The target is the antitoxin SocA-like Panacea domain-containing protein from Conexibacter.

Target sequence: MTLFKKREPDLGDLAAYVVESARGRSVTVNHGRLVLLLYLVDVERVRSRREPVTGVAWELGRRGPTAQGLDRTLRAHIAREKESTQWGRGTARESFRDGSRGDDWIVGTKLLVDGVVRTYAGLDLDELRAYVETQTGPMAEAVEGELLRLALARDDRRRPPGRS

Starting minibinder: GEEEKRHIRRIYRSAMRTNRETLEQFLRHPGLSEEGKEEQRERFRELARESRRQFERAMREEEERERARRQ

The two are predicted to dock like this:
């Protein structure tokens, strides 16, 4: 455990930034694609030989990568954002700013998410699932009943995402 | 103090290194168009400027805390 590492943004803040980044490109991200994009954030981080970002314990699900309680966690964050301030730049951006006051990962995380969104958010859900399942090592080598081995992303072949 | 300033500098340098490595990763990404790569470069510059402003503020705030402790 990396006890001395600066705290990562929580998963909900990260998801909010994914949605915001996609909205800046006029792309609406539904829940299914949001989950896949978050998985790809971790994959792209590992592809660059760094630690995953989301903290999610990814496992093999029927519709791709998933985790226990993931849906509940994402929904709880969305409700929290609405309660504290209007959803948007204020609260979510403030959380990222606070995390970056001496935390080197927050700036790199924004650029990573923007890159993931630019690369993948134009794919529809079926295209995105196919890419995740066949072109990312952790899903391609997934074993039912075991957590995904994110380190396998280090060996991914560099192929373009599918087309729609 | 000096220990806190060293920590702030370390964080800033690490953030800039991470940001540049992330940029390079996507400039080599087969799924990103040339337009997408240029957008990623511009985003990198924007975030670098933001990171520098945050660094400068953190250093100023630490210097102010040091002065307050002396008096």
């Amino acid at each position: 455990m990396t006890l001395f590492k600066k705290r990562e943004p929580d998963l909900g803040d990260l998801a909010a930034y994914v949605v915001e980044s996609a909205r800046g490109r006029s792309v609406t991200v539904n829940h299914g694609r949001l989950v896949l994009l978050l998985y790809l954030v971790d994959v792209e981080r590992v592809r660059s030989r760094r630690e995953p970002v989301t903290g999610v314990a990814w496992e093999l699900g029927r519709r791709g990568p998933t985790a226990q309680g993931l849906d509940r966690t994402l929904r709880a964050h969305i409700a929290r954002e609405k309660e504290s301030t209007q959803w948007g730049r204020g609260t979510a951006r403030e959380s990222f700013r606070d995390g970056s006051r001496g935390d080197d990962w927050i700036v790199g995380t924004k650029l990573l998410v923007d890159g993931v969104v630019r690369t993948y958010a134009g794919l529809d859900l079926d295209e995105l699932r196919a890419y995740v399942e066949t072109q990312t090592g952790p899903m391609a080598e997934a074993v039912e009943g075991e957590l995904l081995r994110l380190a396998l992303a280090r060996d991914d072949r560099r192929r373009p995402p599918g087309r729609s | 103090g000096e220990e806190e300033k060293r920590h702030i500098r370390r964080i800033y340098r690490s953030a800039m290194r991470t940001n540049r490595e992330t940029l390079e990763q996507f400039l080599r990404h087969p799924g990103l168009s040339e337009e997408g790569k240029e957008e990623q470069r511009e985003r990198f510059r924007e975030l670098a400027r933001e990171s520098r402003r945050q660094f400068e503020r953190a250093m100023r705030e630490e210097e102010e805390r040091e002065r307050a402790r002396r008096q």

All structures and outcomes here are computed predictions, not laboratory measurements.

## Design 1: Arg43 and Glu50

The binder's Arg43 hydrogen-bonds to target Tyr17, rests on Leu111 and forms a salt bridge with Asp114, while its Glu50 pairs with target Lys110. What happens with glutamate in place of Arg43 and glutamine in place of Glu50?

Result: The design is predicted to bind far more weakly, and no reliable pose emerges. Glutamate probably repels Asp114, and glutamine gives up a charge pair, though their shares cannot be separated.

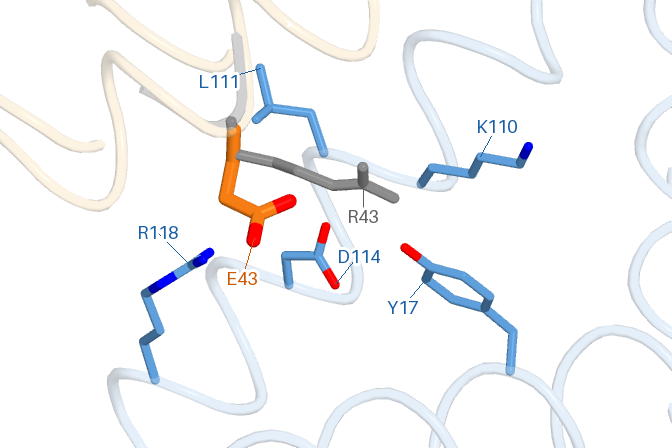
Glutamate (orange) in place of Arg43 (gray), overlaid on the earlier pose, with target Tyr17, Leu111 and Asp114 (blue). Only one of the repeated predictions is pictured each time, with dashes for its possible hydrogen bonds; the text follows the consensus of the predictions, so the two can differ.

## Design 2: Asn19 and Thr22

The binder's Asn19 grazes target Val107, Gly108 and Leu111, and its Thr22 sits against target Leu111 and Leu112. What about leucine in place of Asn19 and glutamine in place of Thr22?

Result: The pair is expected to hurt badly, so the starting design stays. The binder cannot be placed with confidence. A long polar glutamine may suit the target's leucines poorly, but this design does not isolate it.

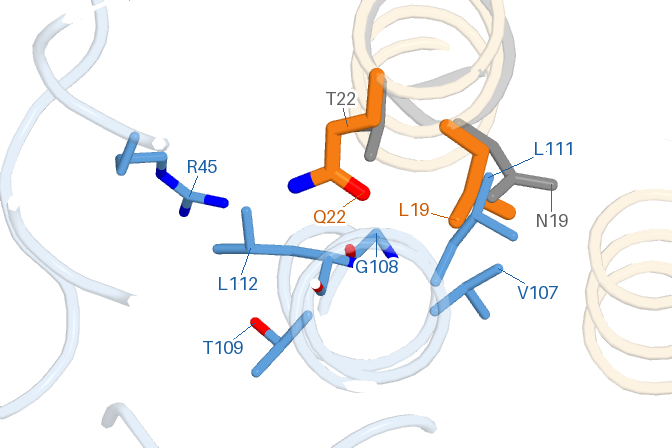
Leucine in place of Asn19 and glutamine in place of Thr22, overlaid on the earlier pose, with target Val107, Leu111 and Leu112.

## Design 3: Gln25

In the binder's first helix, Gln25 hydrogen-bonds to the backbone and side chain of target Glu44. How does tyrosine in place of Gln25 fare?

Result: It is predicted to strengthen binding, giving a new best design so far. Tyrosine still hydrogen-bonds to Glu44 and lies against target Glu44, Arg47, Ser48 and Arg158. That broader contact seems to outweigh losses nearby, including the bond from binder His29 to target Tyr120.

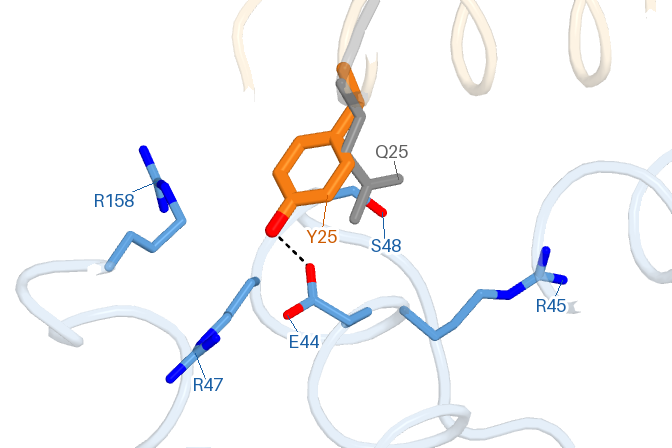
Tyrosine in place of Gln25, with target Glu44, Arg47, Ser48 and Arg158.

## Design 4: Leu47

Leu47, in the binder's second helix, leans on target Lys110 and Leu111. What does lysine in place of Leu47 do?

Result: The mutation is predicted to weaken binding greatly and is dropped. There is no dependable pose to inspect, but a positive charge is probably unwelcome between Lys110 and the nonpolar Leu111.

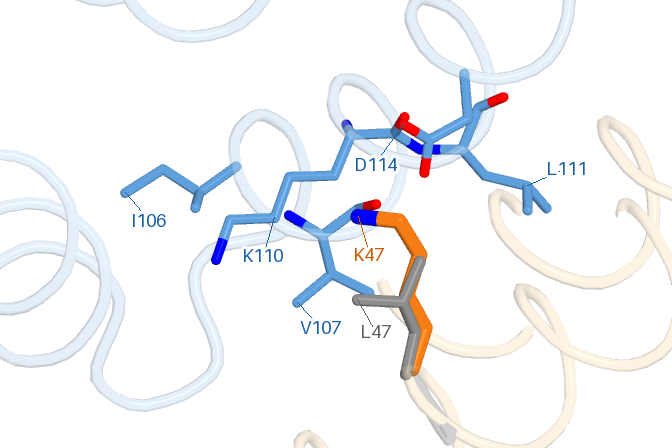
Lysine in place of Leu47, overlaid on the earlier pose, with target Val107, Lys110 and Leu111.

## Design 5: Leu23 and Arg43

The binder's Leu23 only brushes target Leu111, whereas its Arg43 engages target Tyr17, Leu111 and Asp114. What follows from isoleucine in place of Leu23 and lysine in place of Arg43?

Result: This design is inferior by the score and is set aside. Isoleucine remains peripheral. Lysine touches Leu111 and Asp114 without the hydrogen bond or salt bridge, suggesting that arginine's branched tip matters beyond its charge.

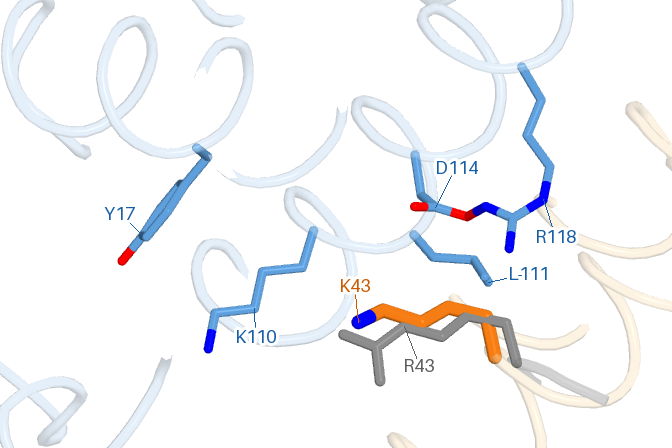
Lysine in place of Arg43, with target Tyr17, Leu111 and Asp114.

## Design 6: Ile11 and Glu39

The binder's Ile11 touches target Phe4, and its Glu39 forms salt bridges with target Arg25 and Arg118. What do you expect from threonine in place of Ile11 and aspartate in place of Glu39?

Result: Predicted binding hardly changes, and neither mutation is kept. Threonine still meets Phe4. The shorter aspartate pairs only with Arg25, though it still touches Arg118; new packing of binder Gln40 against Arg118 may compensate.

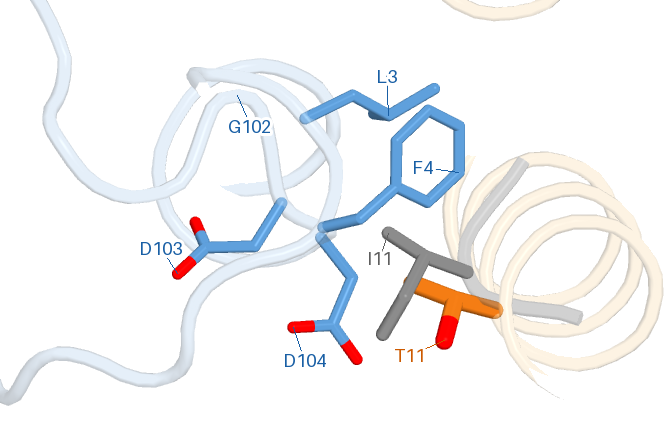
Threonine in place of Ile11, with target Leu3, Phe4 and Asp104.

## Design 7: Ala15 and Asn19

Along the binder's first helix, Ala15 skims target Asp104 and Asn19 rests on target Val107. How do asparagine in place of Ala15 and leucine in place of Asn19 perform?

Result: The design is predicted to bind more tightly, and both mutations join Tyr25 in the best design so far. Asn15 merely grazes target Ile106, while Leu19 covers target Val107, Gly108 and Leu111. This hydrophobic contact is the likelier cause, although neither mutation is tested alone. It also casts suspicion on the binder's Gln22 in design 2.

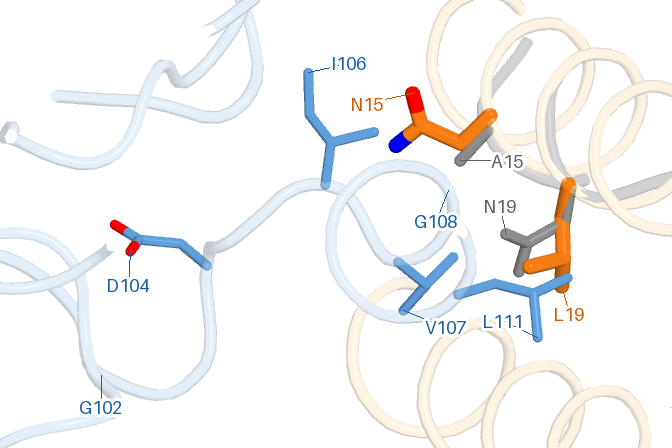
Asparagine in place of Ala15 and leucine in place of Asn19, with target Ile106, Val107, Gly108 and Leu111.

## Design 8: Tyr25 and Leu32

The binder's Tyr25 contacts target Glu44, Arg47, Ser48 and Arg158, and its loop residue Leu32 lies on target Arg118 and Thr119. What comes of tryptophan in place of Tyr25 and tyrosine in place of Leu32?

Result: Together they are expected to hurt, and both are discarded. Tryptophan keeps the same partners, and Tyr32 adds hydrogen bonds to target Thr119 and the Gly115 backbone. However, binder His29 and Gln40 lose their bonds to target Glu44 and Arg118, respectively, so the bulkier rings may disturb their neighbours.

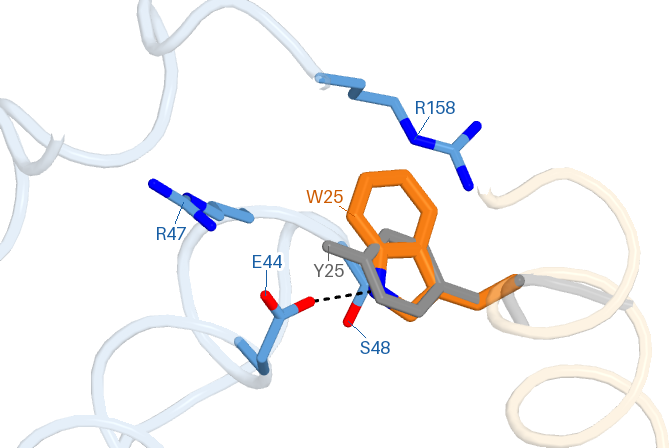
Tryptophan in place of Tyr25, with target Glu44, Arg47, Ser48 and Arg158.

## Design 9: Ile11 and Phe44

The binder's Ile11 meets target Phe4, and its Phe44 meets target Leu111. What is the effect of methionine in place of Ile11 and serine in place of Phe44?

Result: By the score it is about a tie, so nothing carries forward. Methionine reaches target Lys6 as well as Phe4. Serine still touches Leu111, which suggests that a large ring is dispensable here.

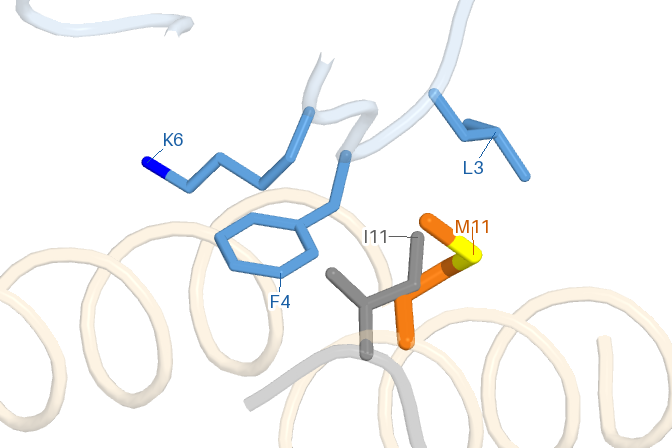
Methionine in place of Ile11, with target Leu3, Phe4 and Lys6.

## Design 10: Pro30

In the binder's loop, Pro30 nestles against target Arg158, Arg159 and Pro160. Where does phenylalanine in place of Pro30 lead?

Result: Binding is predicted to stay much the same, and proline remains. The new ring lies on target Glu44 and Thr119 instead, while binder His29 loses its bond to Glu44. Gains and losses apparently cancel.

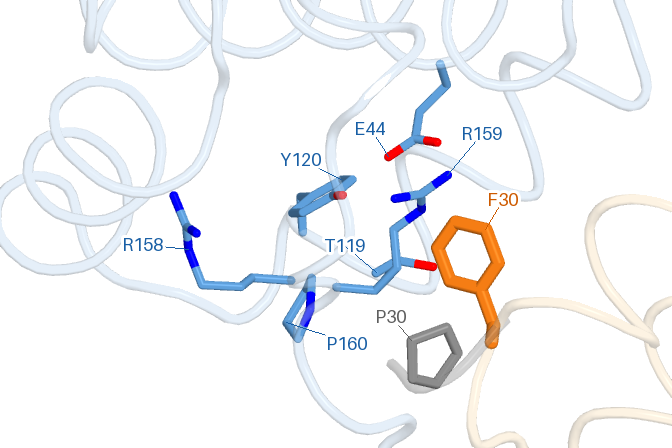
Phenylalanine in place of Pro30, with target Glu44, Thr119, Arg158 and Pro160.

## Design 11: Leu19 and Arg57

The binder's Leu19 covers target Val107, Gly108 and Leu111, and its Arg57 forms a salt bridge with target Asp103. What about glutamine in place of Leu19 and phenylalanine in place of Arg57?

Result: The design is predicted to bind more weakly and is dropped. Glutamine touches only Val107, phenylalanine finds no stable partner, and binder Glu50 loses its pairing with target Lys110. Reduced hydrophobic cover and lost salt bridges could both contribute.

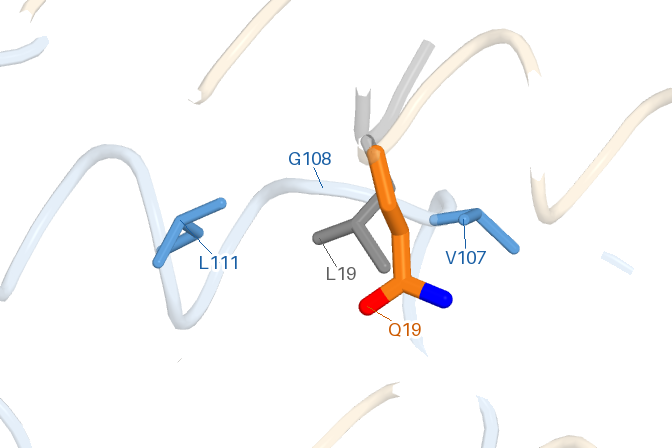
Glutamine in place of Leu19, with target Val107, Gly108 and Leu111.

## Design 12: His7

Early in the binder's first helix, His7 hydrogen-bonds to the backbone of target Phe4. How does glycine in place of His7 fare?

Result: It is expected neither to help nor to hurt, and histidine stays. Glycine makes no lasting contact, but binder Tyr12 now rests on Phe4, perhaps offsetting the loss.

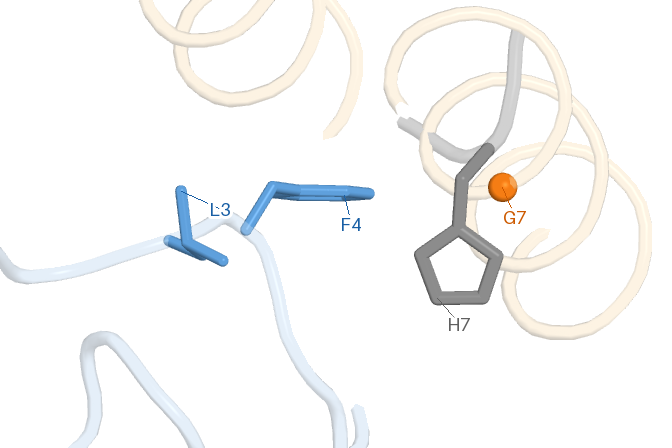
Glycine in place of His7, with target Leu3 and Phe4.

## Design 13: Gly31 and Phe44

The binder's loop residue Gly31 lightly contacts target Thr119, Pro160 and Pro161, and its Phe44 sits on target Leu111. What happens with leucine in place of Gly31 and methionine in place of Phe44?

Result: The design is roughly level by the score and is not adopted. Leucine reaches target Tyr131, and methionine keeps the Leu111 contact. Binder Pro30 comes away from target Arg158 and Arg159, possibly cancelling any gain.

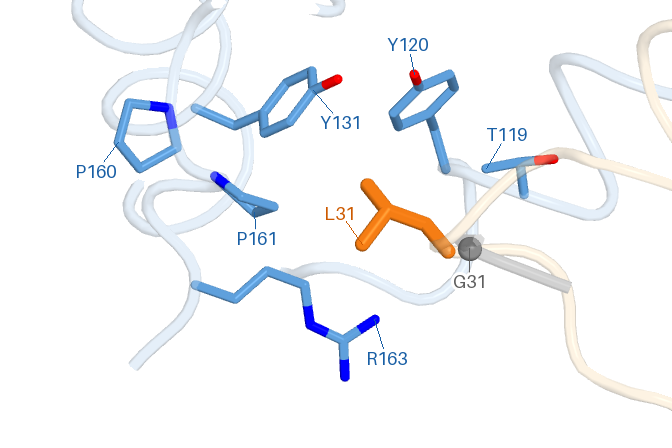
Leucine in place of Gly31, with target Thr119, Tyr131, Pro160 and Pro161.

## Design 14: Leu19 and Gln40

The binder's Leu19 lies over target Val107, Gly108 and Leu111. Its Gln40 touches target Leu111 and hydrogen-bonds to that residue's backbone and to Arg118. What do tyrosine in place of Leu19 and leucine in place of Gln40 do?

Result: They are predicted to weaken binding, so neither is kept. Tyrosine loses Val107. Leu40 contacts target Leu111, Asp114 and Gly115, but its side chain cannot form hydrogen bonds. Either loss may be responsible.

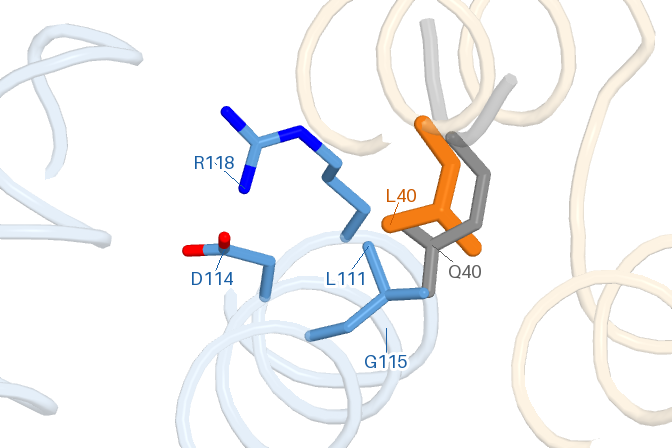
Leucine in place of Gln40, with target Leu111, Asp114, Gly115 and Arg118.

## Design 15: Glu21

Glu21, in the binder's first helix, forms a salt bridge with target Arg50. What do you expect from aspartate in place of Glu21?

Result: Predicted binding is essentially unchanged, and glutamate stays. The salt bridge survives, probably because the flexible arginine accommodates a shorter acid.

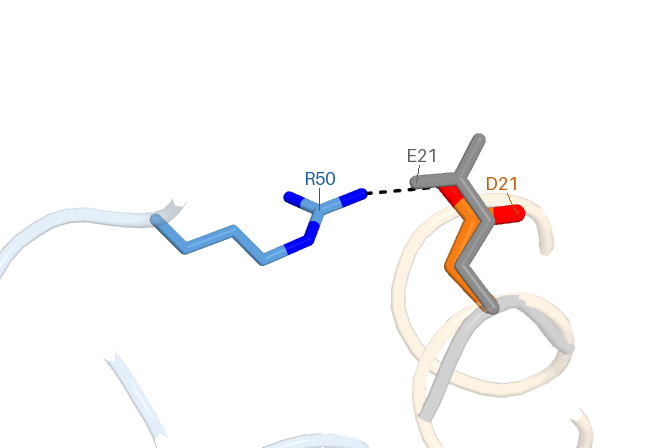
Aspartate in place of Glu21, with target Arg50.

## Design 16: Ile8 and Leu23

The binder's Ile8 has no consistent target partner, and its Leu23 just skims target Leu111. What follows from serine in place of Ile8 and tyrosine in place of Leu23?

Result: The design is predicted to bind about as tightly, and neither mutation is retained. Both new residues make only faint contact. Binder Tyr12 and Phe55 gain packing on target Phe4, perhaps balancing the lost bridge from binder Glu50 to target Lys110.

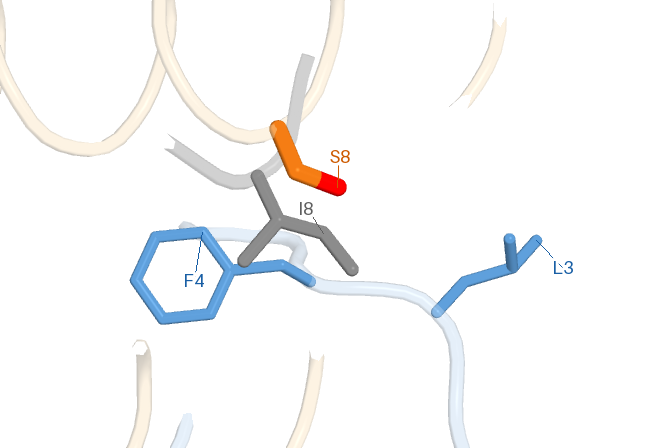
Serine in place of Ile8, with target Leu3 and Phe4.

## The best design overall

Design 7 is far superior to the start by the score, and its interface is confidently predicted. It carries asparagine in place of Ala15, leucine in place of Asn19 and tyrosine in place of Gln25.

Final sequence: GEEEKRHIRRIYRSNMRTLRETLEYFLRHPGLSEEGKEEQRERFRELARESRRQFERAMREEEERERARRQ

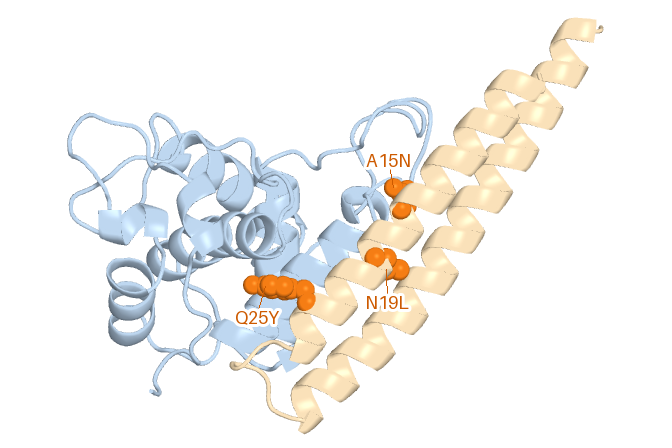
The final complex, with the target pale blue, the binder pale orange and the side chains that differ from the start as orange spheres.

## What does this target want?

The predictions favor nonpolar cover over target Val107, Leu111 and Leu112, supplied by binder Leu19, Phe26, Leu47 and the compact Thr22. At binder position 25 they favor tyrosine, which combines broad packing with a hydrogen bond to target Glu44.

Around this patch they favor matched polar partners: binder Arg43 for target Tyr17 and Asp114, and binder Gln40 for target Arg118 and the Leu111 backbone. Either acid seems to serve at binder positions 21 and 39, while positions 7, 8, 11, 30, 31 and 44 tolerate the substitutions tried.

The clearest thing to avoid in the binder is lysine at 47. Paired mutations also argue, less directly, against replacing Arg43 or Gln40, against glutamine at 19 or 22, and against enlarging positions 25 and 32 together.